Edits to a nanobody directed at a GSK3-beta interaction protein-like protein

The target is a GSK3-beta interaction protein-like protein from Parasitengona, possibly a single domain of it.

Target sequence: MVQQWFNEGAAVIADIKAHVNRMEISEKLKTNKEGVYFNLETKEAEKYCIEMSVAGFRICANSFDTIAECSNYFETIYSLLDSISTLYRQSFGNALIDKLNQIE

Starting nanobody, numbered sequentially along the chain: QVQLQESGGGLVQAGGSLRLSCAASERTLSFEAMGWFRQGPGKEREFAAAIRLAAGITYYADSVKGRFTISRDNDKNTVYLQMNSLKPDDTAVYYCAAGPLGGPGRVSDEEFYAYWGQGTQVTVSS

Folding the sequences together gives this model.
Amino acid sequence: MVQQWFNEGAAVIADIKAHVNRMEISEKLKTNKEGVYFNLETKEAEKYCIEMSVAGFRICANSFDTIAECSNYFETIYSLLDSISTLYRQSFGNALIDKLNQIE
Amino acid sequence: QVQLQESGGGLVQAGGSLRLSCAASERTLSFEAMGWFRQGPGKEREFAAAIRLAAGITYYADSVKGRFTISRDNDKNTVYLQMNSLKPDDTAVYYCAAGPLGGPGRVSDEEFYAYWGQGTQVTVSS
């Protein structure tokens, strides 16, 4: 259960890390059977603490390693990042265009 | 043309409370965030608080955290700043600001905001 959350957390990080400055599993907010916490820094240099659980993803603070007033849940990490980072939206769009150009 | 109208400023004794309001004239225009900046006597304008309108995510300067609360009413295209435990150092002109979708920078930076109100004076007496 805990290892499963670590594995799922690592997969999330790998999927989006090219589109953010930093995404890491929090060492201070320990992974448990209910989920995992990330420390995220967007390309805008905005910092967040994010929870992933069976309920989805939510922002728990505007700083690392912190639980404060948590947001509502997002179904995916993509929708969460779309809501807070213009540069994420641009980076994802540019990467898609680049892949389409490679197919041509 | 977007106009932001602040209200609720005034004179209050230290320890008191005020609630500022800011309404946007254009109800169909979508903003990414709205926020409050303040400029005290002889100081540069500084960030106080902001909220992302779609997700409701809030941001505060360290100097106001725990004392100020920003909230929104998207139906009225309005944001509010509840200011509690006011100190003389909170004396400033408070400006409402709105940032468009796709704007640059961070919500705590002035460059994020393309639309600005005229400001409302808050004076906190000892």
């Amino acid at each position: 259960m805990v290892q499963q959350w670590f594995n799922e957390g690592a997969a999330v990080i790998a999927d989006i890390k090219a589109h953010v400055n930093r995404m890491e599993i929090s060492e201070k907010l320990k992974t448990n059977k209910e989920g995992v916490y990330f420390n995220l820094e967007t390309k805008e240099a905005e910092k967040y603490c994010i929870e992933m659980s069976v309920a989805g993803f939510r922002i728990c603070a505007n700083s690392f390693d912190t639980i404060a007033e948590c947001s509502n849940y997002f179904e995916t990490i993509y929708s969460l990042l779309d809501s807070i980072s213009t540069l994420y939206r641009q980076s994802f769009g540019n990467a898609l265009i680049d892949k389409l150009n490679q197919i041509e | 043309q977007v106009q932001l109208q602040e209200s609720g400023g005034g004179l209050v004794q230290a320890g008191g409370s005020l609630r500022l309001s800011c309404a946007a004239s254009e109800r169909t225009l979508s903003f990414e965030a709205m926020g409050w900046f303040r400029q005290g006597p002889g100081k540069e304008r500084e960030f106080a608080a902001a909220i992302r309108l779609a997700a409701g995510i809030t941001y505060y300067a360290d100097s106001v955290k725990g004392r100020f609360t920003i909230s929104r009413d998207n139906d009225k295209n309005t944001v509010y700043l509840q200011m509690n435990s006011l100190k003389p150092d909170d004396t400033a002109v408070y400006y409402c600001a709105a940032g468009p979708l796709g704007g640059p920078g961070r919500v705590s930076d002035e460059e994020f905001y393309a639309y600005w109100g005229q400001g409302t004076q808050v004076t906190v007496s000892s």

All structures and binding effects described here are computed predictions, not experimental measurements.

With A55F, the predicted hold of the binder on the target loosens. In the starting design, A55 in CDR2 rests against F74 in a target loop. The variant has no reliable bound pose, which suggests that this spot accommodates a methyl group more readily than a second aromatic ring. The starting design remains the current lead.

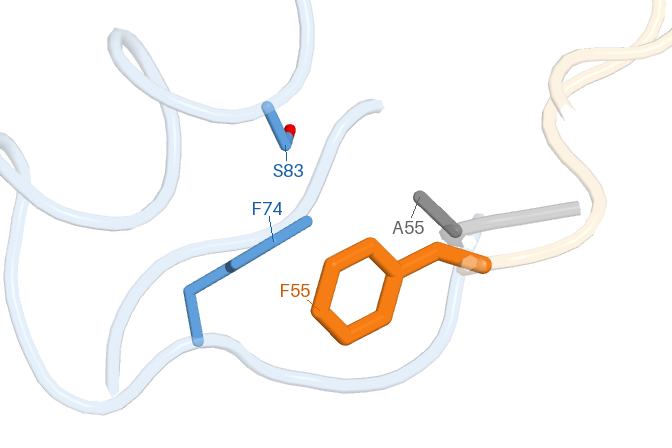
A55F beside target F74 and S83, with the old side chain in gray, the new one in orange and target residues in blue. In every panel, a dashed line is a polar contact in that particular model; the text counts only contacts that most of the models share.

If V107F is introduced, binding is predicted to weaken. V107 in CDR3 hydrogen bonds through its backbone to E46 on a target strand. Phenylalanine could in principle make the same bond, but the model cannot place this variant with confidence, perhaps because the ring disturbs the loop's fit. The edit is dropped.

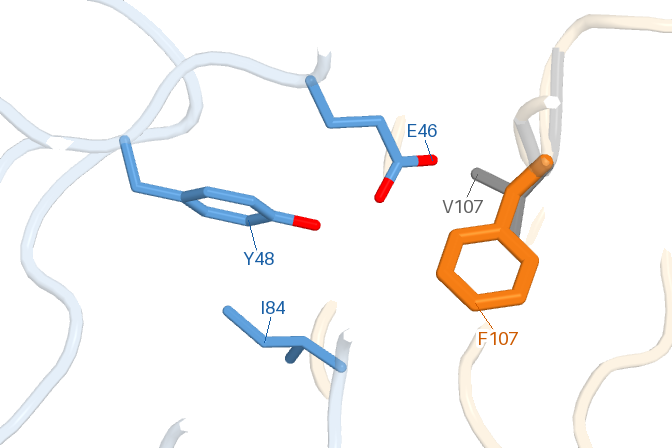
V107F overlaid on the earlier pose, near target E46, Y48 and I84.

According to the prediction, R106D makes the binder worse at holding the target. R106 in CDR3 lies against target E44 and E46, and no dependable pose emerges once it is replaced. Aspartate would bring a negative charge to these glutamates, so repulsion is a likely cause. The current lead is unchanged.

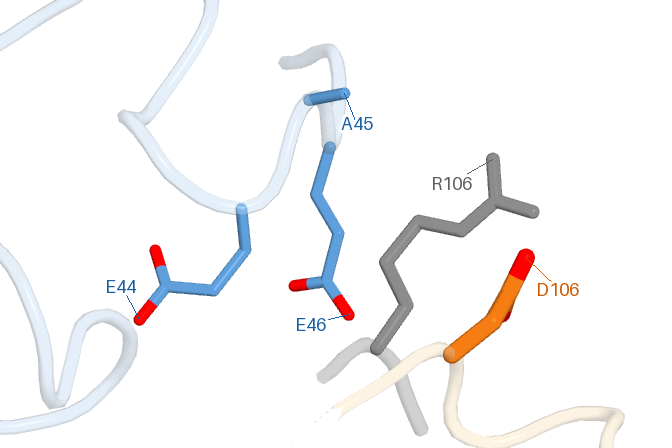
R106D with target E44, A45 and E46.

For G103S, predicted binding improves relative to the current lead. G103 in CDR3 only grazes T86 on a target helix, whereas S103 hydrogen bonds to it. The bond comes from the binder's backbone, so serine may help by steadying the loop in a suitable shape. This variant becomes the current lead.

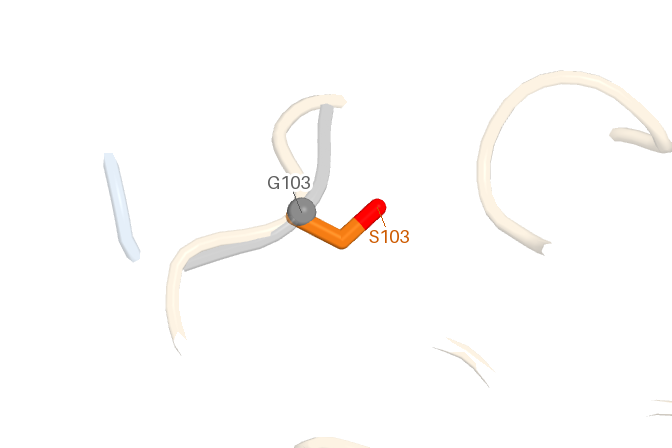
G103S, with no target residue near enough to be drawn.

Y59R moves predicted binding sharply upward. Y59 in CDR2 hydrogen bonds to target Y48 and packs against Y48 and N62. R59 gives up Y48 but keeps N62, lies along E46 and hydrogen bonds to the backbone of K47. Elsewhere, binder E32 gains a hydrogen bond to target T86, and binder A54 settles against target S83. A long, positively charged hydrogen bond donor plausibly suits this acidic strand and its accessible backbone. Y59R joins G103S in the current lead.

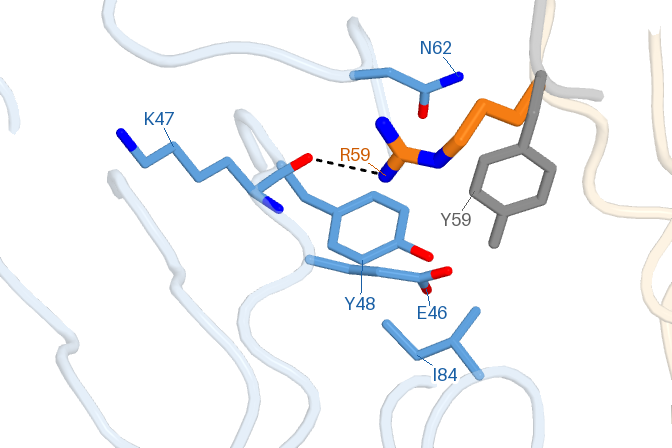
Y59R among target E46, K47, Y48, N62 and I84.

With R59K+G105D, the modelled hold on the target loosens greatly. The variant lacks a credible pose, so nothing can be said to replace the contacts of R59 with target E46, K47 and N62. Lysine keeps the charge but offers fewer hydrogen bonding options than arginine, while aspartate puts an acid in CDR3 where G105 brushes target E44 and E46. Either edit could be responsible, and neither is kept.

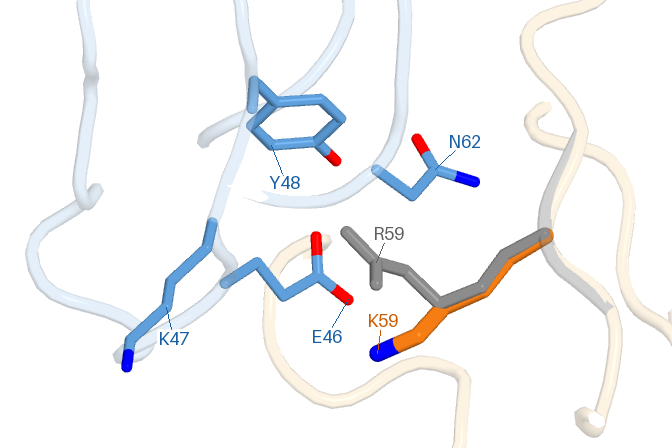
R59K overlaid on the earlier pose, near target E46, K47, Y48 and N62.

If E32K is introduced, binding is expected to weaken substantially. E32 in CDR1 forms a salt bridge with target R89 and a hydrogen bond with T86. Lysine would turn that attraction into a meeting of positive charges, which may explain why the model finds no convincing complex. E32 is retained.

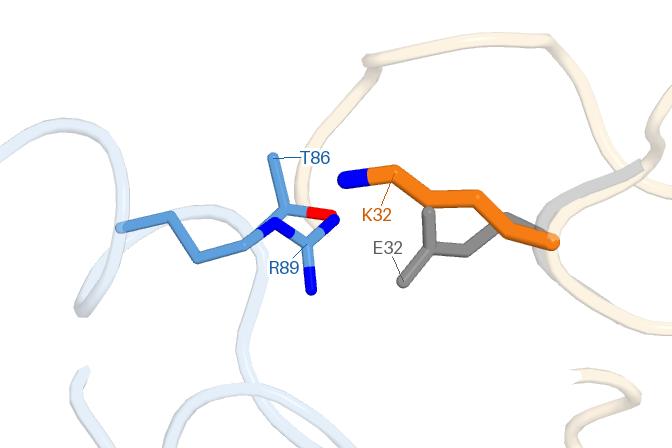
E32K overlaid on the earlier pose, near target T86 and R89.

According to the prediction, R52V+V107K makes the binder much worse at holding the target. R52 in CDR2 links the target's strand and helix, forming a salt bridge with E46 while packing on I84 and hydrogen bonding to its backbone. Valine has neither the reach nor the charge for this role. The second edit alters the residue whose backbone binds E46. The variant's placement is uncertain and the two effects cannot be separated, so both edits are set aside.

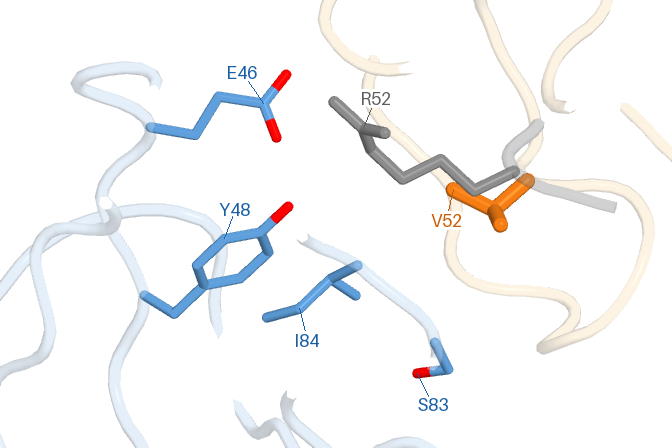
R52V overlaid on the earlier pose, near target E46, Y48, S83 and I84.

For G102Y, predicted binding deteriorates markedly relative to the current lead. G102 in CDR3 lightly touches T86, R89 and Q90 on the target helix. Despite its size, tyrosine makes only glancing contact with T86 and R89, and binder A54 no longer packs on target S83. The ring thus adds no firm contact and seems to shift the binder. It is not carried forward.

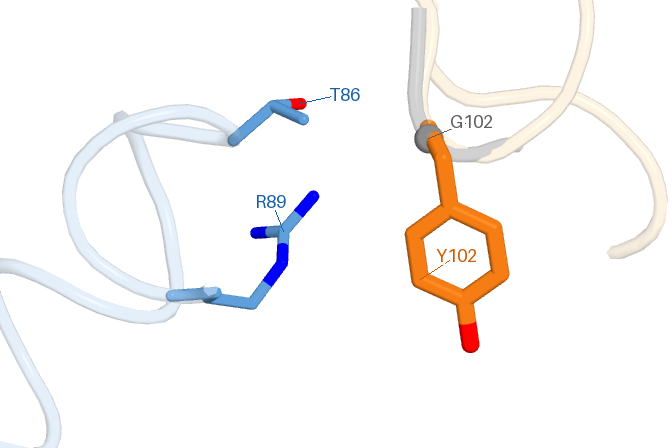
G102Y with target T86 and R89.

G102A sends predicted binding steeply downward. As with tyrosine, the light touch on target Q90 disappears, T86 and R89 are only skimmed, and binder A54 leaves target S83. These modest changes hardly explain so large a loss. Since even a methyl group is costly, the loop may need a backbone shape or close approach that only glycine allows. G102 stays.

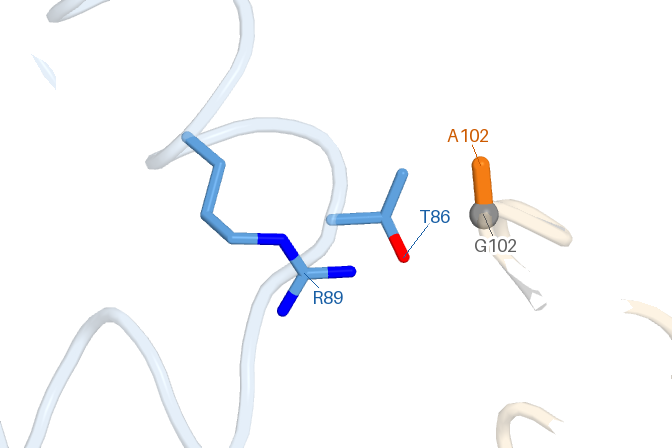
G102A with target T86 and R89.

With E32R, the predicted hold on the target becomes far looser. The bonds from binder E32 to target T86 and R89 give way to a complex that cannot be modelled reliably. Arginine and lysine fare alike here, supporting the inference that a positive charge opposite R89 is unfavorable. The current lead stands.

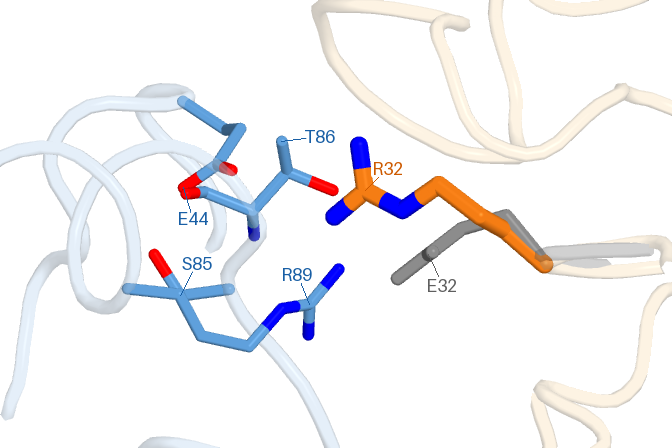
E32R overlaid on the earlier pose, near target E44, S85, T86 and R89.

If G102S+R106N is introduced, binding is predicted to weaken considerably. S102 repeats the pattern of the other replacements for this glycine, with faint contact to target T86 and R89, and binder A54 again loses target S83. R106 packs on target A45 and E46 in the current lead, while the shorter, neutral N106 reaches only E46. The loss of G102 might be enough to explain the result, so the cost of R106N is unknown. Neither edit is adopted.

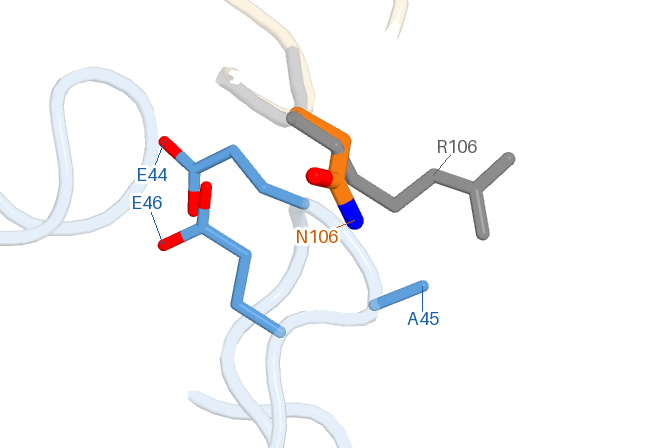
R106N with target E44, A45 and E46.

According to the prediction, A54S+G99A makes the binder better at holding the target. In CDR2, A54 merely packs on target S83, whereas S54 hydrogen bonds to its backbone, a natural role for a small hydroxyl side chain. Position 99 in CDR3 has no lasting target contact before or after, although alanine could stiffen the loop. Binder P104 gains packing on target T86, and binder R106 on target E44. Neither edit is tested alone, so the gain belongs to the pair, and both enter the current lead.

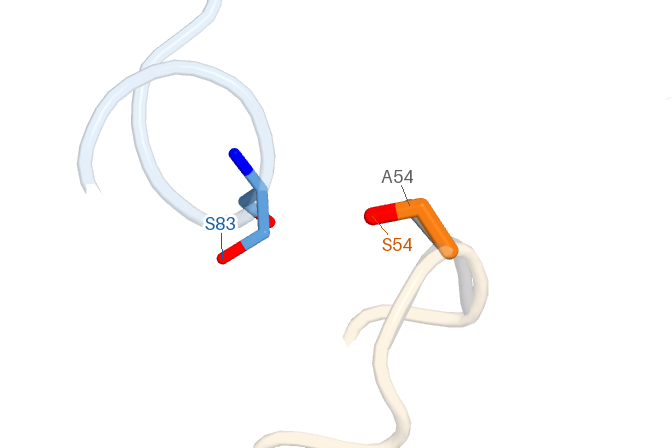
A54S with target S83.

For S54N+R106G, predicted binding falls far below that of the current lead. The larger N54 loses the hydrogen bond to the backbone of target S83 and only grazes that residue. G106 has no side chain to cover target E44, A45 and E46 as arginine does, and keeps just a faint touch on the glutamates. Both losses plausibly contribute, and the variant is discarded.

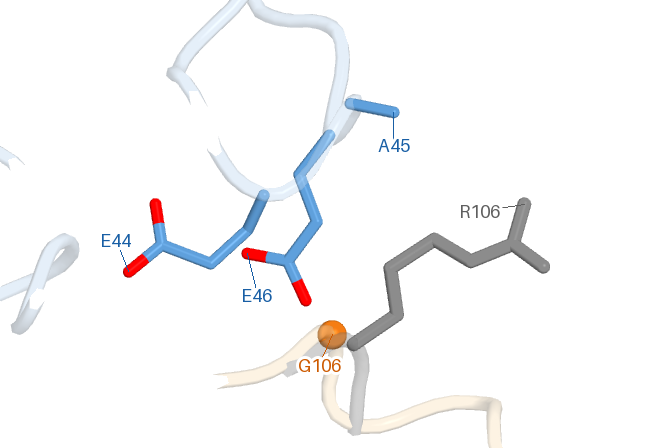
R106G with target E44, A45 and E46.

R59H+V107H shifts predicted binding downward. In the current lead, R59 packs on target E46 and N62 and hydrogen bonds to the backbones of K47 and N62. H59 instead behaves like the original tyrosine, hydrogen bonding to Y48 and packing on Y48 and N62. H107 keeps the backbone bond to target E46 and adds further hydrogen bonding and packing there, while binder S54 gains packing on target S83. These additions apparently fail to offset the loss of arginine, though the edits are not separated. Neither is kept.

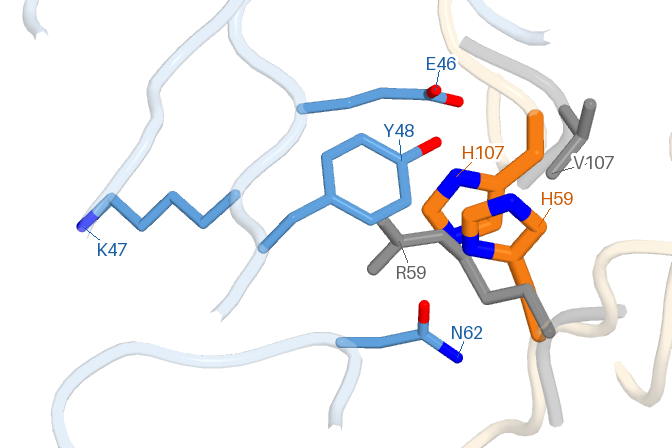
R59H+V107H among target E46, K47, Y48 and N62.

With R59L, the computed hold on the target loosens. Leucine packs on target Y48 and N62, but it loses the contact with E46 and its side chain cannot hydrogen bond to the target backbone. The neighboring binder T58 also loses its backbone bond to N62. Hydrophobic packing alone appears to be a poor substitute for arginine's polar contacts, and R59 is retained.

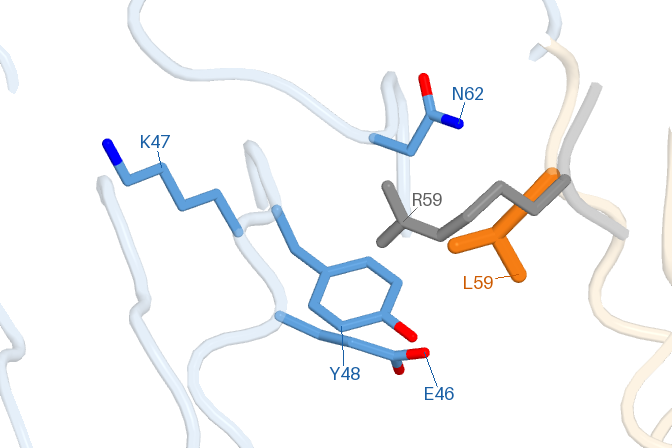
R59L among target E46, K47, Y48 and N62.

If R52K+R59E is introduced, binding is expected to weaken greatly. K52 preserves the salt bridge with target E46, the packing on I84 and the hydrogen bond to its backbone. E59 still packs on target N62, but it loses the bonds to the target backbone and places a negative charge close to E46. The contacts point to R59E as the likelier cause, without establishing that R52K is harmless. The current lead is kept.

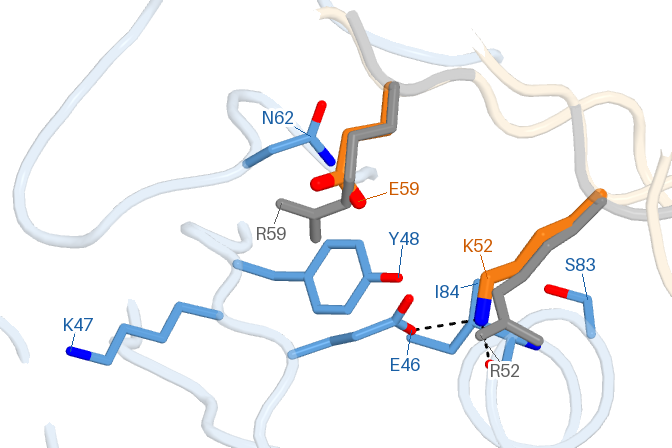
R52K+R59E among target E46, K47, Y48, N62, S83 and I84.

The best design overall carries A54S+Y59R+G99A+G103S. It is predicted to bind far better than the starting nanobody, and its interface is modelled with confidence.

Final sequence: QVQLQESGGGLVQAGGSLRLSCAASERTLSFEAMGWFRQGPGKEREFAAAIRLSAGITRYADSVKGRFTISRDNDKNTVYLQMNSLKPDDTAVYYCAAAPLGSPGRVSDEEFYAYWGQGTQVTVSS

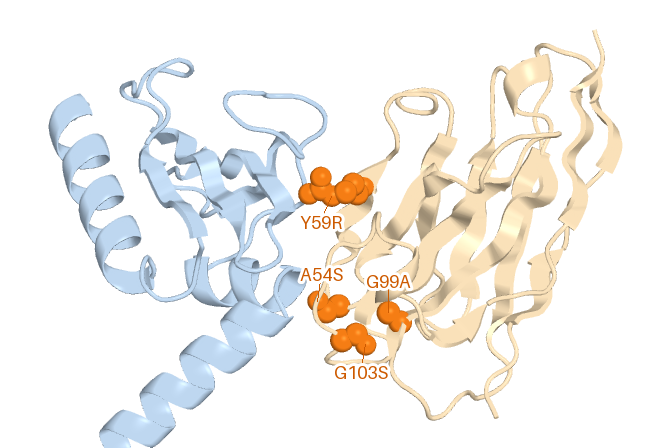
The final complex, with the target in pale blue, the binder in pale orange and the side chains that differ from the start as orange spheres.

The predictions favor a binder that matches the target's charges. Around target E44 and E46, they favor long, basic side chains: binder R52 joins E46 to I84, R59 reaches the backbones of K47 and N62, and R106 covers E44 through E46. At the helix, they favor an acid, binder E32, opposite target T86 and R89. The backbones of binder T58, S103 and V107 add hydrogen bonds to target N62, T86 and E46, respectively.

Elsewhere the preference is for compact side chains. Binder S54, introduced together with A99, bonds to the backbone of target S83. Binder A55 and I57 supply nonpolar packing, both on target F74 and the latter also on I59 and I84, while binder P104 rests on target T86 and L87. The predictions argue against acids near the target's glutamates, a positive charge at binder position 32, phenylalanine at 55 or 107, and replacing R59 or G102.